Nanobody variants against a bacterial DUF1993 domain-containing protein

The starting design is a nanobody that sits against a mostly helical surface of a bacterial DUF1993 domain-containing protein. Every structure and binding outcome described here comes from computation, and none from experiment.

Target sequence: MLYDLTAVQFSKMLKNLSLILEKGEVFANLKKVDMVVLLNSRLAPDQFNLIRQIQIACDTAKIGVARLTGNLETVPKHDDTETTLPELQARITSVIEYLAQFTEADFAAAATIHVSQPRWEGKYLTGYEFAIEHAIPNLYFHITTAYAILRHNGVDIGKKDYLGPMPYKS

Starting nanobody sequence: QVQLQESGGGLVQAGGSLRLSCTTSGFTDDILALSWFRQAPGEEREFVGRIFGLSGSTRYADSVKGRFTISRDNAKNTFYLQMNSLKTEDTAVYYCAAKRTRTFEEYWGQGTQVTVSS

Backbone model:
């Protein structure tokens, strides 16, 4: 169901990102490097820095679920003005809490809703197509890139931090 | 093993106050959101208010805003709904519901009756 694949999974992945960023701060303190240096790091000159990767991951999750549920007009606003880790963590928290307000019932029409935006010039995707072609891969892209920026800089993180706790059954 | 138990319901006169408790047990991870709902006979279940576990922020339905307050006591694993200036239309069974972090699983209590007499 799209509810589990988006609202639930996006919230989990954003929480994992928050914990990865905490490890980034620990690393910066140990190396006596200002965290702002890590936040402005990037993998390549033409790719977004860590701040921007986090902002886009948050927007992808927030706006993605708002589109799938027909709630764009009530989506909370985030200005892209963060320059510090606490500001970015506050943004992550606000998006996790926004996602938590949704239920499975809110997704009843999600697969067939028409998703569009002005640059698509009247074209649309179904909610199912939007989720699998755009929102889901885009979220993972930006969280993975944020992970990679920190890992490349030497932060002690691995695949287990990215995936987070698994819901094992007994 | 995960359980929510409401308590504190009862009979109260209009204009009075009552505090409901929701005691939580068996959660191995943080509670993301704790919500109060109510249901009067023959009516649909109605959202009353919510407290978010990460930020501590609260939200209330318009019908109770200014009269009801949600709080928590982490030491007692308990959430409270303080209801002031009660009206006869507040008469209902009150439920607490908790949403877990990471999985969004929801757990519900069995409810506690609040009756407001004129």
């Amino acid at each position: 169901m799209l509810y589990d694949l988006t609202a639930v999974q996006f919230s989990k992945m954003l929480k994992n990102l928050s914990l990865i960023l905490e490890k980034g701060e620990v690393f910066a303190n140990l190396k006596k490097v200002d965290m702002v240096v890590l936040l402005n790091s990037r993998l390549a000159p033409d790719q977004f820095n860590l701040i921007r990767q986090i902002q886009i991951a948050c927007d992808t999750a927030k706006i993605g679920v708002a589109r799938l549920t027909g709630n764009l007009e009530t989506v909370p606003k985030h200005d892209d003005t963060e320059t510090t880790l606490p500001e970015l963590q506050a943004r992550i928290t606000s998006v996790i809490e926004y996602l938590a307000q949704f239920t499975e019932a809110d997704f009843a029409a999600a697969a067939t809703i028409h998703v569009s935006q002005p640059r698509w010039e009247g074209k649309y995707l179904t909610g199912y197509e939007f989720a699998i072609e755009h929102a889901i891969p885009n979220l993972y892209f930006h969280i993975t890139t944020a992970y990679a920026i920190l890992r490349h800089n030497g932060v002690d993180i691995g695949k287990k931090d990215y995936l987070g706790p698994m819901p094992y059954k007994s | 093993q995960v359980q929510l138990q409401e308590s504190g319901g009862g009979l109260v006169q209009a204009g009075g106050s009552l505090r409901l408790s929701c005691t939580t047990s068996g959660f191995t991870d943080d509670i993301l959101a704790l919500s109060w709902f109510r249901q009067a006979p023959g009516e649909e279940r109605e959202f009353v208010g919510r407290i978010f576990g990460l930020s501590g922020s609260t939200r209330y339905a318009d019908s109770v805003k200014g009269r009801f307050t949600i709080s928590r006591d982490n030491a007692k694993n308990t959430f409270y709904l303080q209801m002031n200036s009660l009206k006869t239309e507040d008469t209902a069974v009150y439920y607490c519901a908790a949403k877990r972090t990471r999985t969004f699983e929801e757990y519900w209590g069995q409810g506690t009756q609040v009756t407001v007499s004129s």

Numbering runs sequentially along each chain, not by an antibody scheme. In the binder's CDR1, L32 rests on target I96 and A100. In CDR2, F52 lies against target E97 and Q101, L54 meets target T93, and S55 hydrogen-bonds to target E97 through both backbone and side chain. In CDR3, K99 hydrogen-bonds to the backbone of target A100 and F102, while R102 bonds to target N16 and touches P165. Binder F104 sits among target Y3, A7, V8, S11, L99 and A100.

1. With L32→I + F104→T in place, predicted binding is far weaker than for the starting design. The mutant has no reliable pose, so its contacts are unknown. Isoleucine moves the branch point of the side chain facing target I96 and A100, and threonine puts a small polar group where a broad ring lay. Losing the ring is a plausible cause, but the two effects cannot be separated.

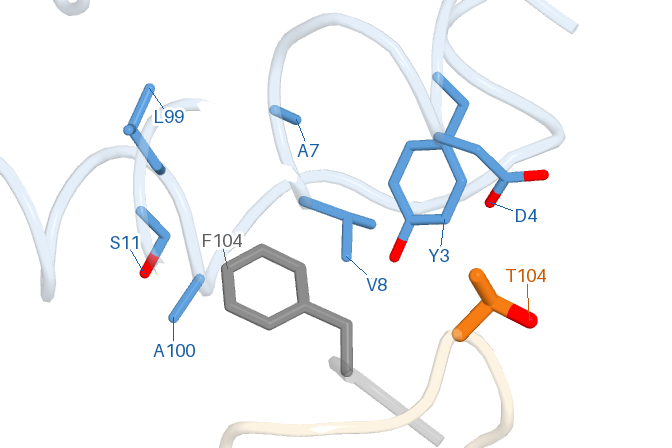
F104→T is laid onto the starting pose near target V8, S11, L99 and A100, with the old side chain gray, the new one orange and target residues blue. Only one of the repeated predictions is pictured each time, with dashes for its possible hydrogen bonds; a bond that most other predictions lack is treated as absent in the text.

2. The model suggests that S57→T + F104→V leaves affinity far lower than at the start. Binder S57 only grazes target E97, whereas F104 covers a largely nonpolar patch. Valine may be too short to fill that space, although the complex is too uncertain to show it.

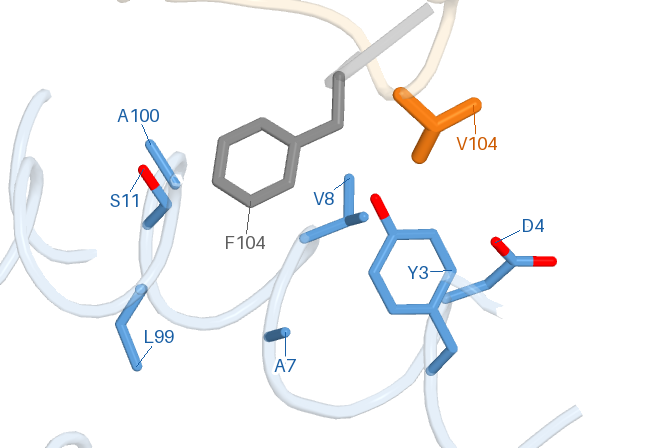
F104→V is shown with target Y3, A7, V8, S11, L99 and A100.

3. Relative to the starting design, S57→N makes the predicted interaction neither stronger nor weaker. The amide is longer than serine's hydroxyl, yet it too only brushes target E97. The substitution is not kept.

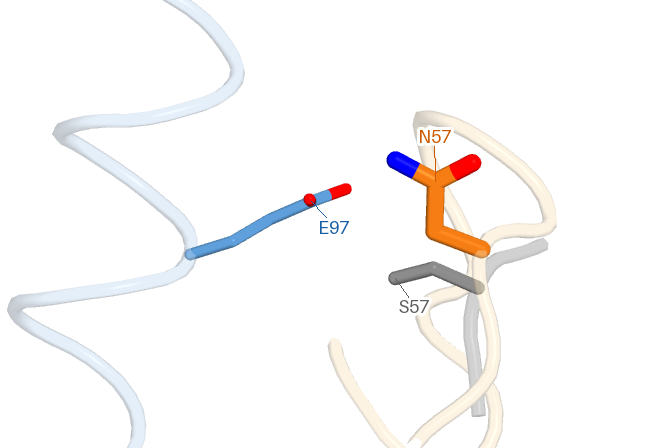
S57→N is shown beside target E97.

4. With K99→R in place, computed binding is far weaker than for the starting design. The lysine lies against target A100 and bonds to the backbone of target A100 and F102; the arginine mutant cannot be placed with confidence. Since the charge is unchanged, the site probably depends on the size and bonding geometry of lysine's compact tip.

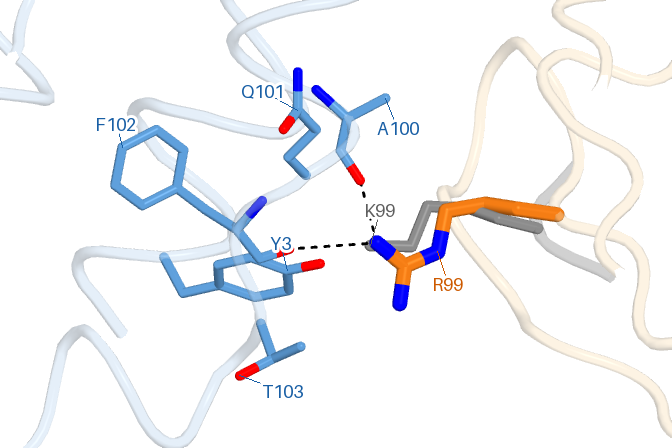
K99→R is shown with target A100, Q101, F102 and T103.

5. The model suggests that L32→Y + L54→K leaves affinity far lower than before. The leucines touch target I96, A100 and T93, and no dependable pose emerges once they are replaced. Tyrosine may crowd its site, and lysine may be repelled by target K15, but neither is tested alone.

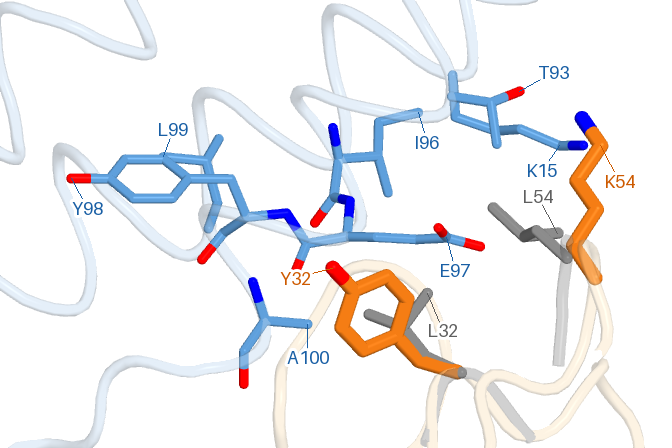
L32→Y + L54→K is overlaid on the starting pose near target K15, T93, I96 and A100.

6. Relative to the starting design, F52→N + F104→V makes the modelled interaction far weaker. The binder gives up one ring against target E97 and Q101 and another against the patch around target V8, and its placement becomes uncertain. Mutant 2 shares the valine, which casts suspicion on it without clearing the asparagine.

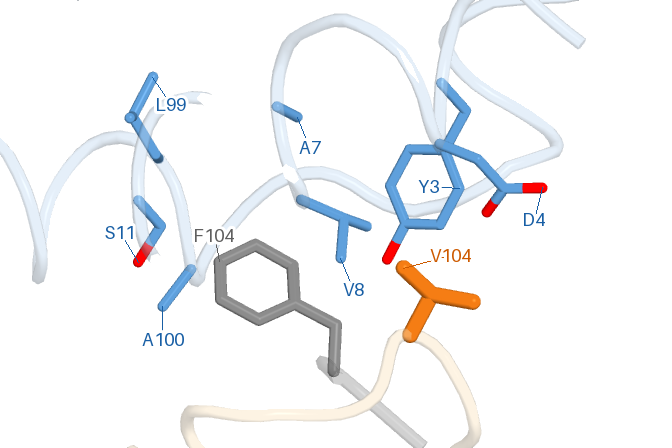
F104→V is laid onto the starting pose among target Y3, V8, S11, L99 and A100.

7. With S55→N in place, predicted binding is far weaker than for the starting design. Serine holds target E97 with both its hydroxyl and its backbone. A longer amide probably cannot keep that close arrangement, though there is no trustworthy pose to confirm this.

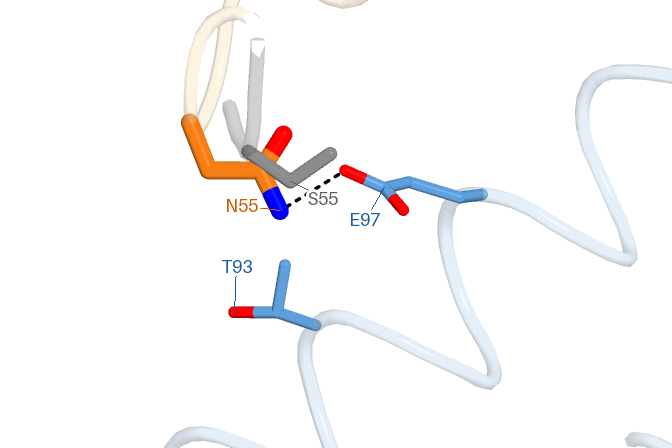
S55→N is shown with target T93 and E97.

8. The model suggests that K99→L leaves affinity far lower than before. Leucine's side chain cannot donate hydrogen bonds to the backbone of target A100 and F102, and the mutant finds no convincing position. Taken with the arginine result, this suggests that neither a hydrocarbon chain nor a positive charge is enough to replace lysine.

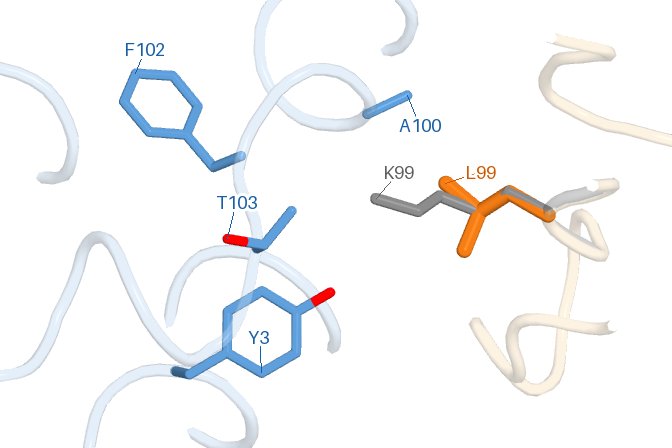
K99→L is overlaid on the starting pose beside target Y3, A100, F102 and T103.

9. Relative to the starting design, F104→L + E106→R makes the predicted interaction far weaker. The new contacts cannot be assigned. Leucine is nonpolar but lacks the flat face that binder F104 offers the target. Binder E106 has no lasting contact, so the ring is the likelier loss, although the charge reversal could also matter.

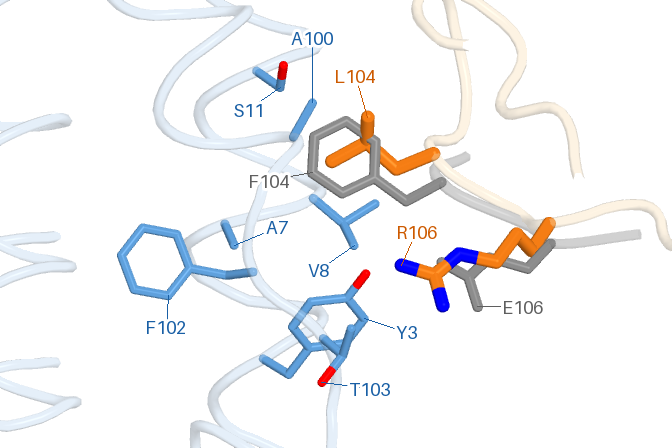
F104→L + E106→R is shown with target Y3, V8, S11, A100 and T103.

10. With L54→E + R102→K in place, computed binding is far weaker than for the starting design, which remains the best design so far. Glutamate brings a charge to the contact with target T93, and lysine may not reproduce arginine's hydrogen bond to target N16. Without a reliable pose, the cause stays open.

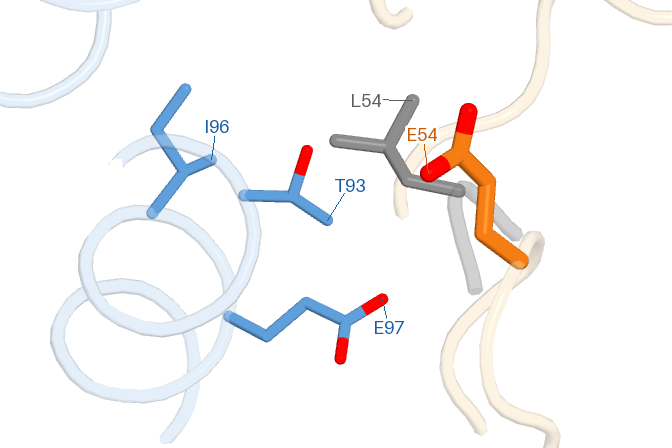
L54→E is shown with target T93, I96 and E97.

11. The model suggests that R102→Y leaves affinity far higher than before, and this mutant becomes the best design so far. Tyrosine gives up the hydrogen bond to target N16, keeps the contact with P165 and adds packing against K12 and K15. A neutral ring can lie along the hydrocarbon stems of these target lysines, which probably suits them better than another positive charge.

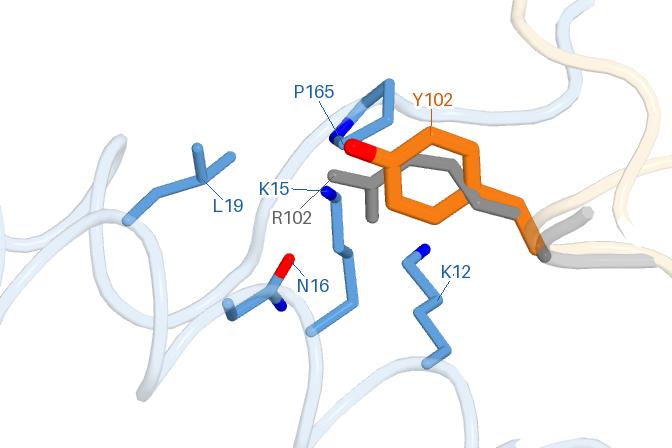
R102→Y is shown with target K12, K15, N16 and P165.

12. Relative to the best design so far, S55→A makes the predicted interaction far weaker. Alanine keeps the backbone hydrogen bond to target E97 but has no hydroxyl for the side-chain bond. Target Q101 also loses its packing with binder F52 and a hydrogen bond from binder R59. The hydroxyl thus appears to help seat CDR2, and serine stays.

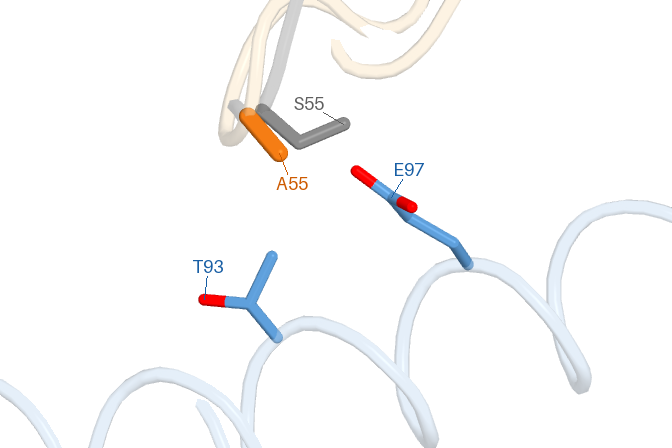
S55→A is shown beside target T93 and E97.

13. With R50→N + L54→E in place, predicted binding is stronger than for the best design so far, and both substitutions are carried forward. Binder R50 grazes target Q101, whereas N50 makes no consistent contact. Binder E54 keeps leucine's contact with target T93 but not with I96. Binder F52 also leaves target Q101, and K99 loses its bond to target F102. These losses do not explain the gain; a less positive binder may simply suit a surface bearing lysines.

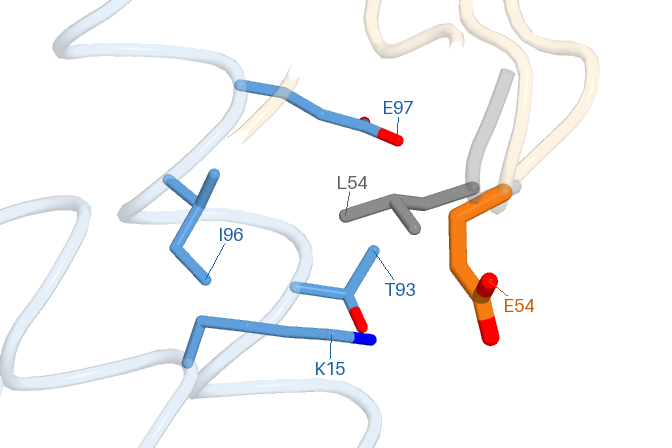
L54→E is shown with target K15, T93, I96 and E97.

14. The model suggests that R59→F + Y102→W leaves affinity far lower than before, so neither is kept. Binder F59 touches target Q101 as arginine did, and tryptophan adds target L19 to tyrosine's contacts. Binder F52 gains target A100 and Q101, while F104 loses target A7. The extra packing brings no overall benefit, and the contacts give no clear reason for the drop.

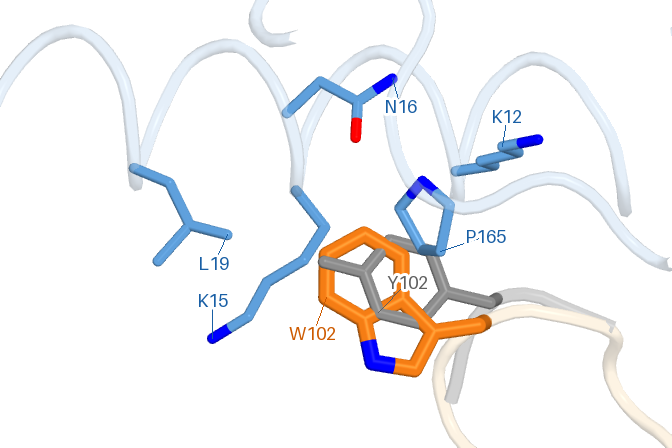
Y102→W is shown with target K12, K15, L19 and P165.

15. Relative to the best design so far, G53→V + S57→N makes the computed interaction stronger, and both are kept. Binder N57 hydrogen-bonds to target E97, which serine only brushed, while V53, like glycine, makes no stable contact. Binder E54 trades target T93 for a salt bridge with K15; S55 loses its backbone bond to target E97, and F104 loses target A7. Asparagine alone made no difference in mutant 3, so valine or the intervening substitutions may position the loop for its new bond.

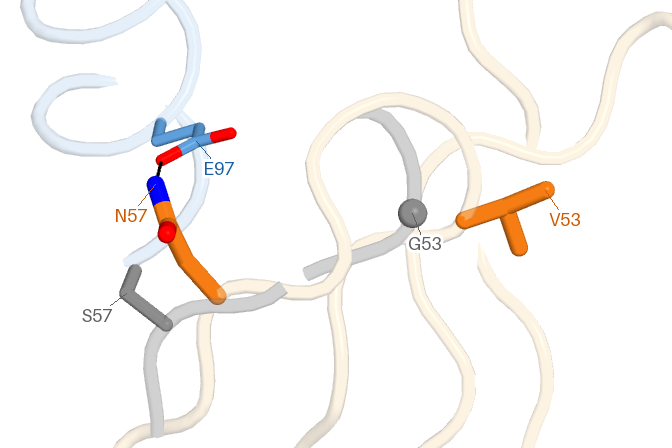
G53→V + S57→N is shown with target E97.

16. With N57→K + Y102→P in place, predicted binding is weaker than for the best design so far, and the pair is dropped. Lysine only skims target E97 despite its opposite charge. Proline retains target K12 and gains a backbone hydrogen bond to S11, but leaves K15 and P165. Binder S55 regains its backbone bond to target E97, and E54 swaps its salt bridge for contact with target T93. Either substitution could account for the decline.

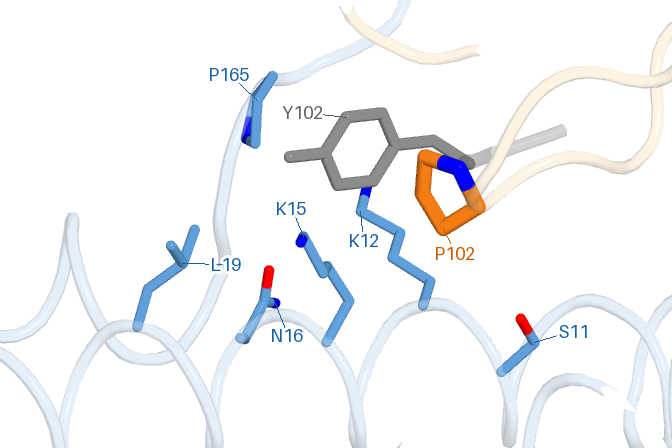
Y102→P is shown with target S11, K12, K15 and P165.

17. The model suggests that S55→F + Y102→F leaves affinity far lower than before, and neither is kept. At binder position 102, phenylalanine preserves the contacts with target K12, K15 and P165. At position 55, it replaces the hydrogen bond to target E97 with packing on T93, while binder F52 gains target A100. The missing serine hydroxyl is the likelier cause given mutant 12, although tyrosine's hydroxyl may count too.

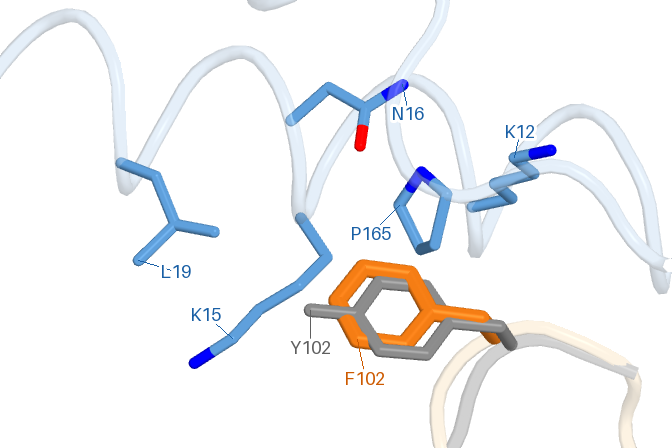
Y102→F is shown with target K12, K15, N16 and P165.

18. Relative to the best design so far, Y102→R makes the predicted interaction weaker, so tyrosine stays. Arginine touches the same target residues, K12, K15 and P165, and adds a hydrogen bond to N16. Binder E54 also gains packing and a hydrogen bond with target T93. Contacts alone therefore do not explain the preference, which may reflect the cost of a positive charge beside the target's lysines.

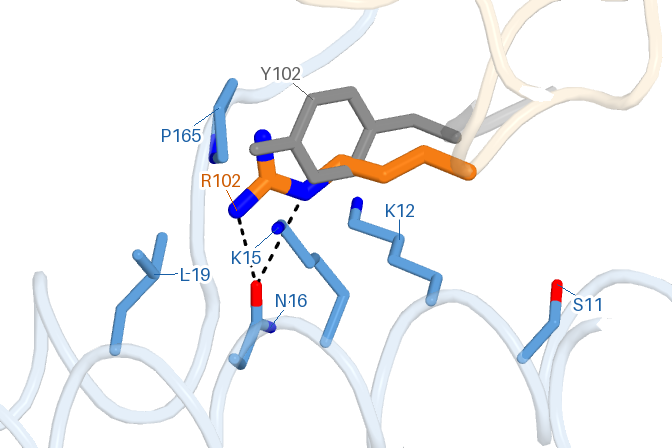
Y102→R is shown with target K12, K15, N16 and P165.

The best design overall is mutant 15, which carries R50→N + G53→V + L54→E + S57→N + R102→Y. It is predicted to bind far more strongly than the starting design, and its interface is modelled with confidence.

Final nanobody sequence: QVQLQESGGGLVQAGGSLRLSCTTSGFTDDILALSWFRQAPGEEREFVGNIFVESGNTRYADSVKGRFTISRDNAKNTFYLQMNSLKTEDTAVYYCAAKRTYTFEEYWGQGTQVTVSS

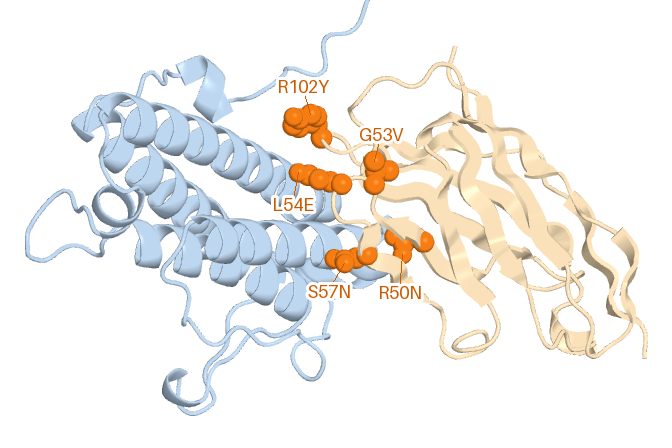
The whole final complex is shown with the target pale blue, the binder pale orange and the side chains that differ from the start as orange spheres.

Against this target, the predictions favor a CDR3 with aromatic rings at positions 102 and 104 and lysine at 99. Binder F104 covers target V8, S11, L99 and A100, and K99 bonds to the backbone of target A100. The neutral ring of binder Y102 lies against target K12, K15 and P165, with binder T101 also touching K15. In CDR2, they favor small hydrogen-bond donors facing target E97: serine at 55 and, in company with V53, asparagine at 57. Glutamate at 54, introduced alongside N50, pairs with target K15. Binder L32, F52 and R59 complete the interface on target I96, E97 and Q101, respectively.

The predictions argue most directly against arginine or leucine at binder position 99, alanine or asparagine at 55, and arginine at 102. Smaller side chains at 104 also fare consistently badly, though always in combination with another substitution. Added bulk or extra contacts alone do not ensure better predicted binding; suitable charge and hydrogen-bond geometry appear to matter more.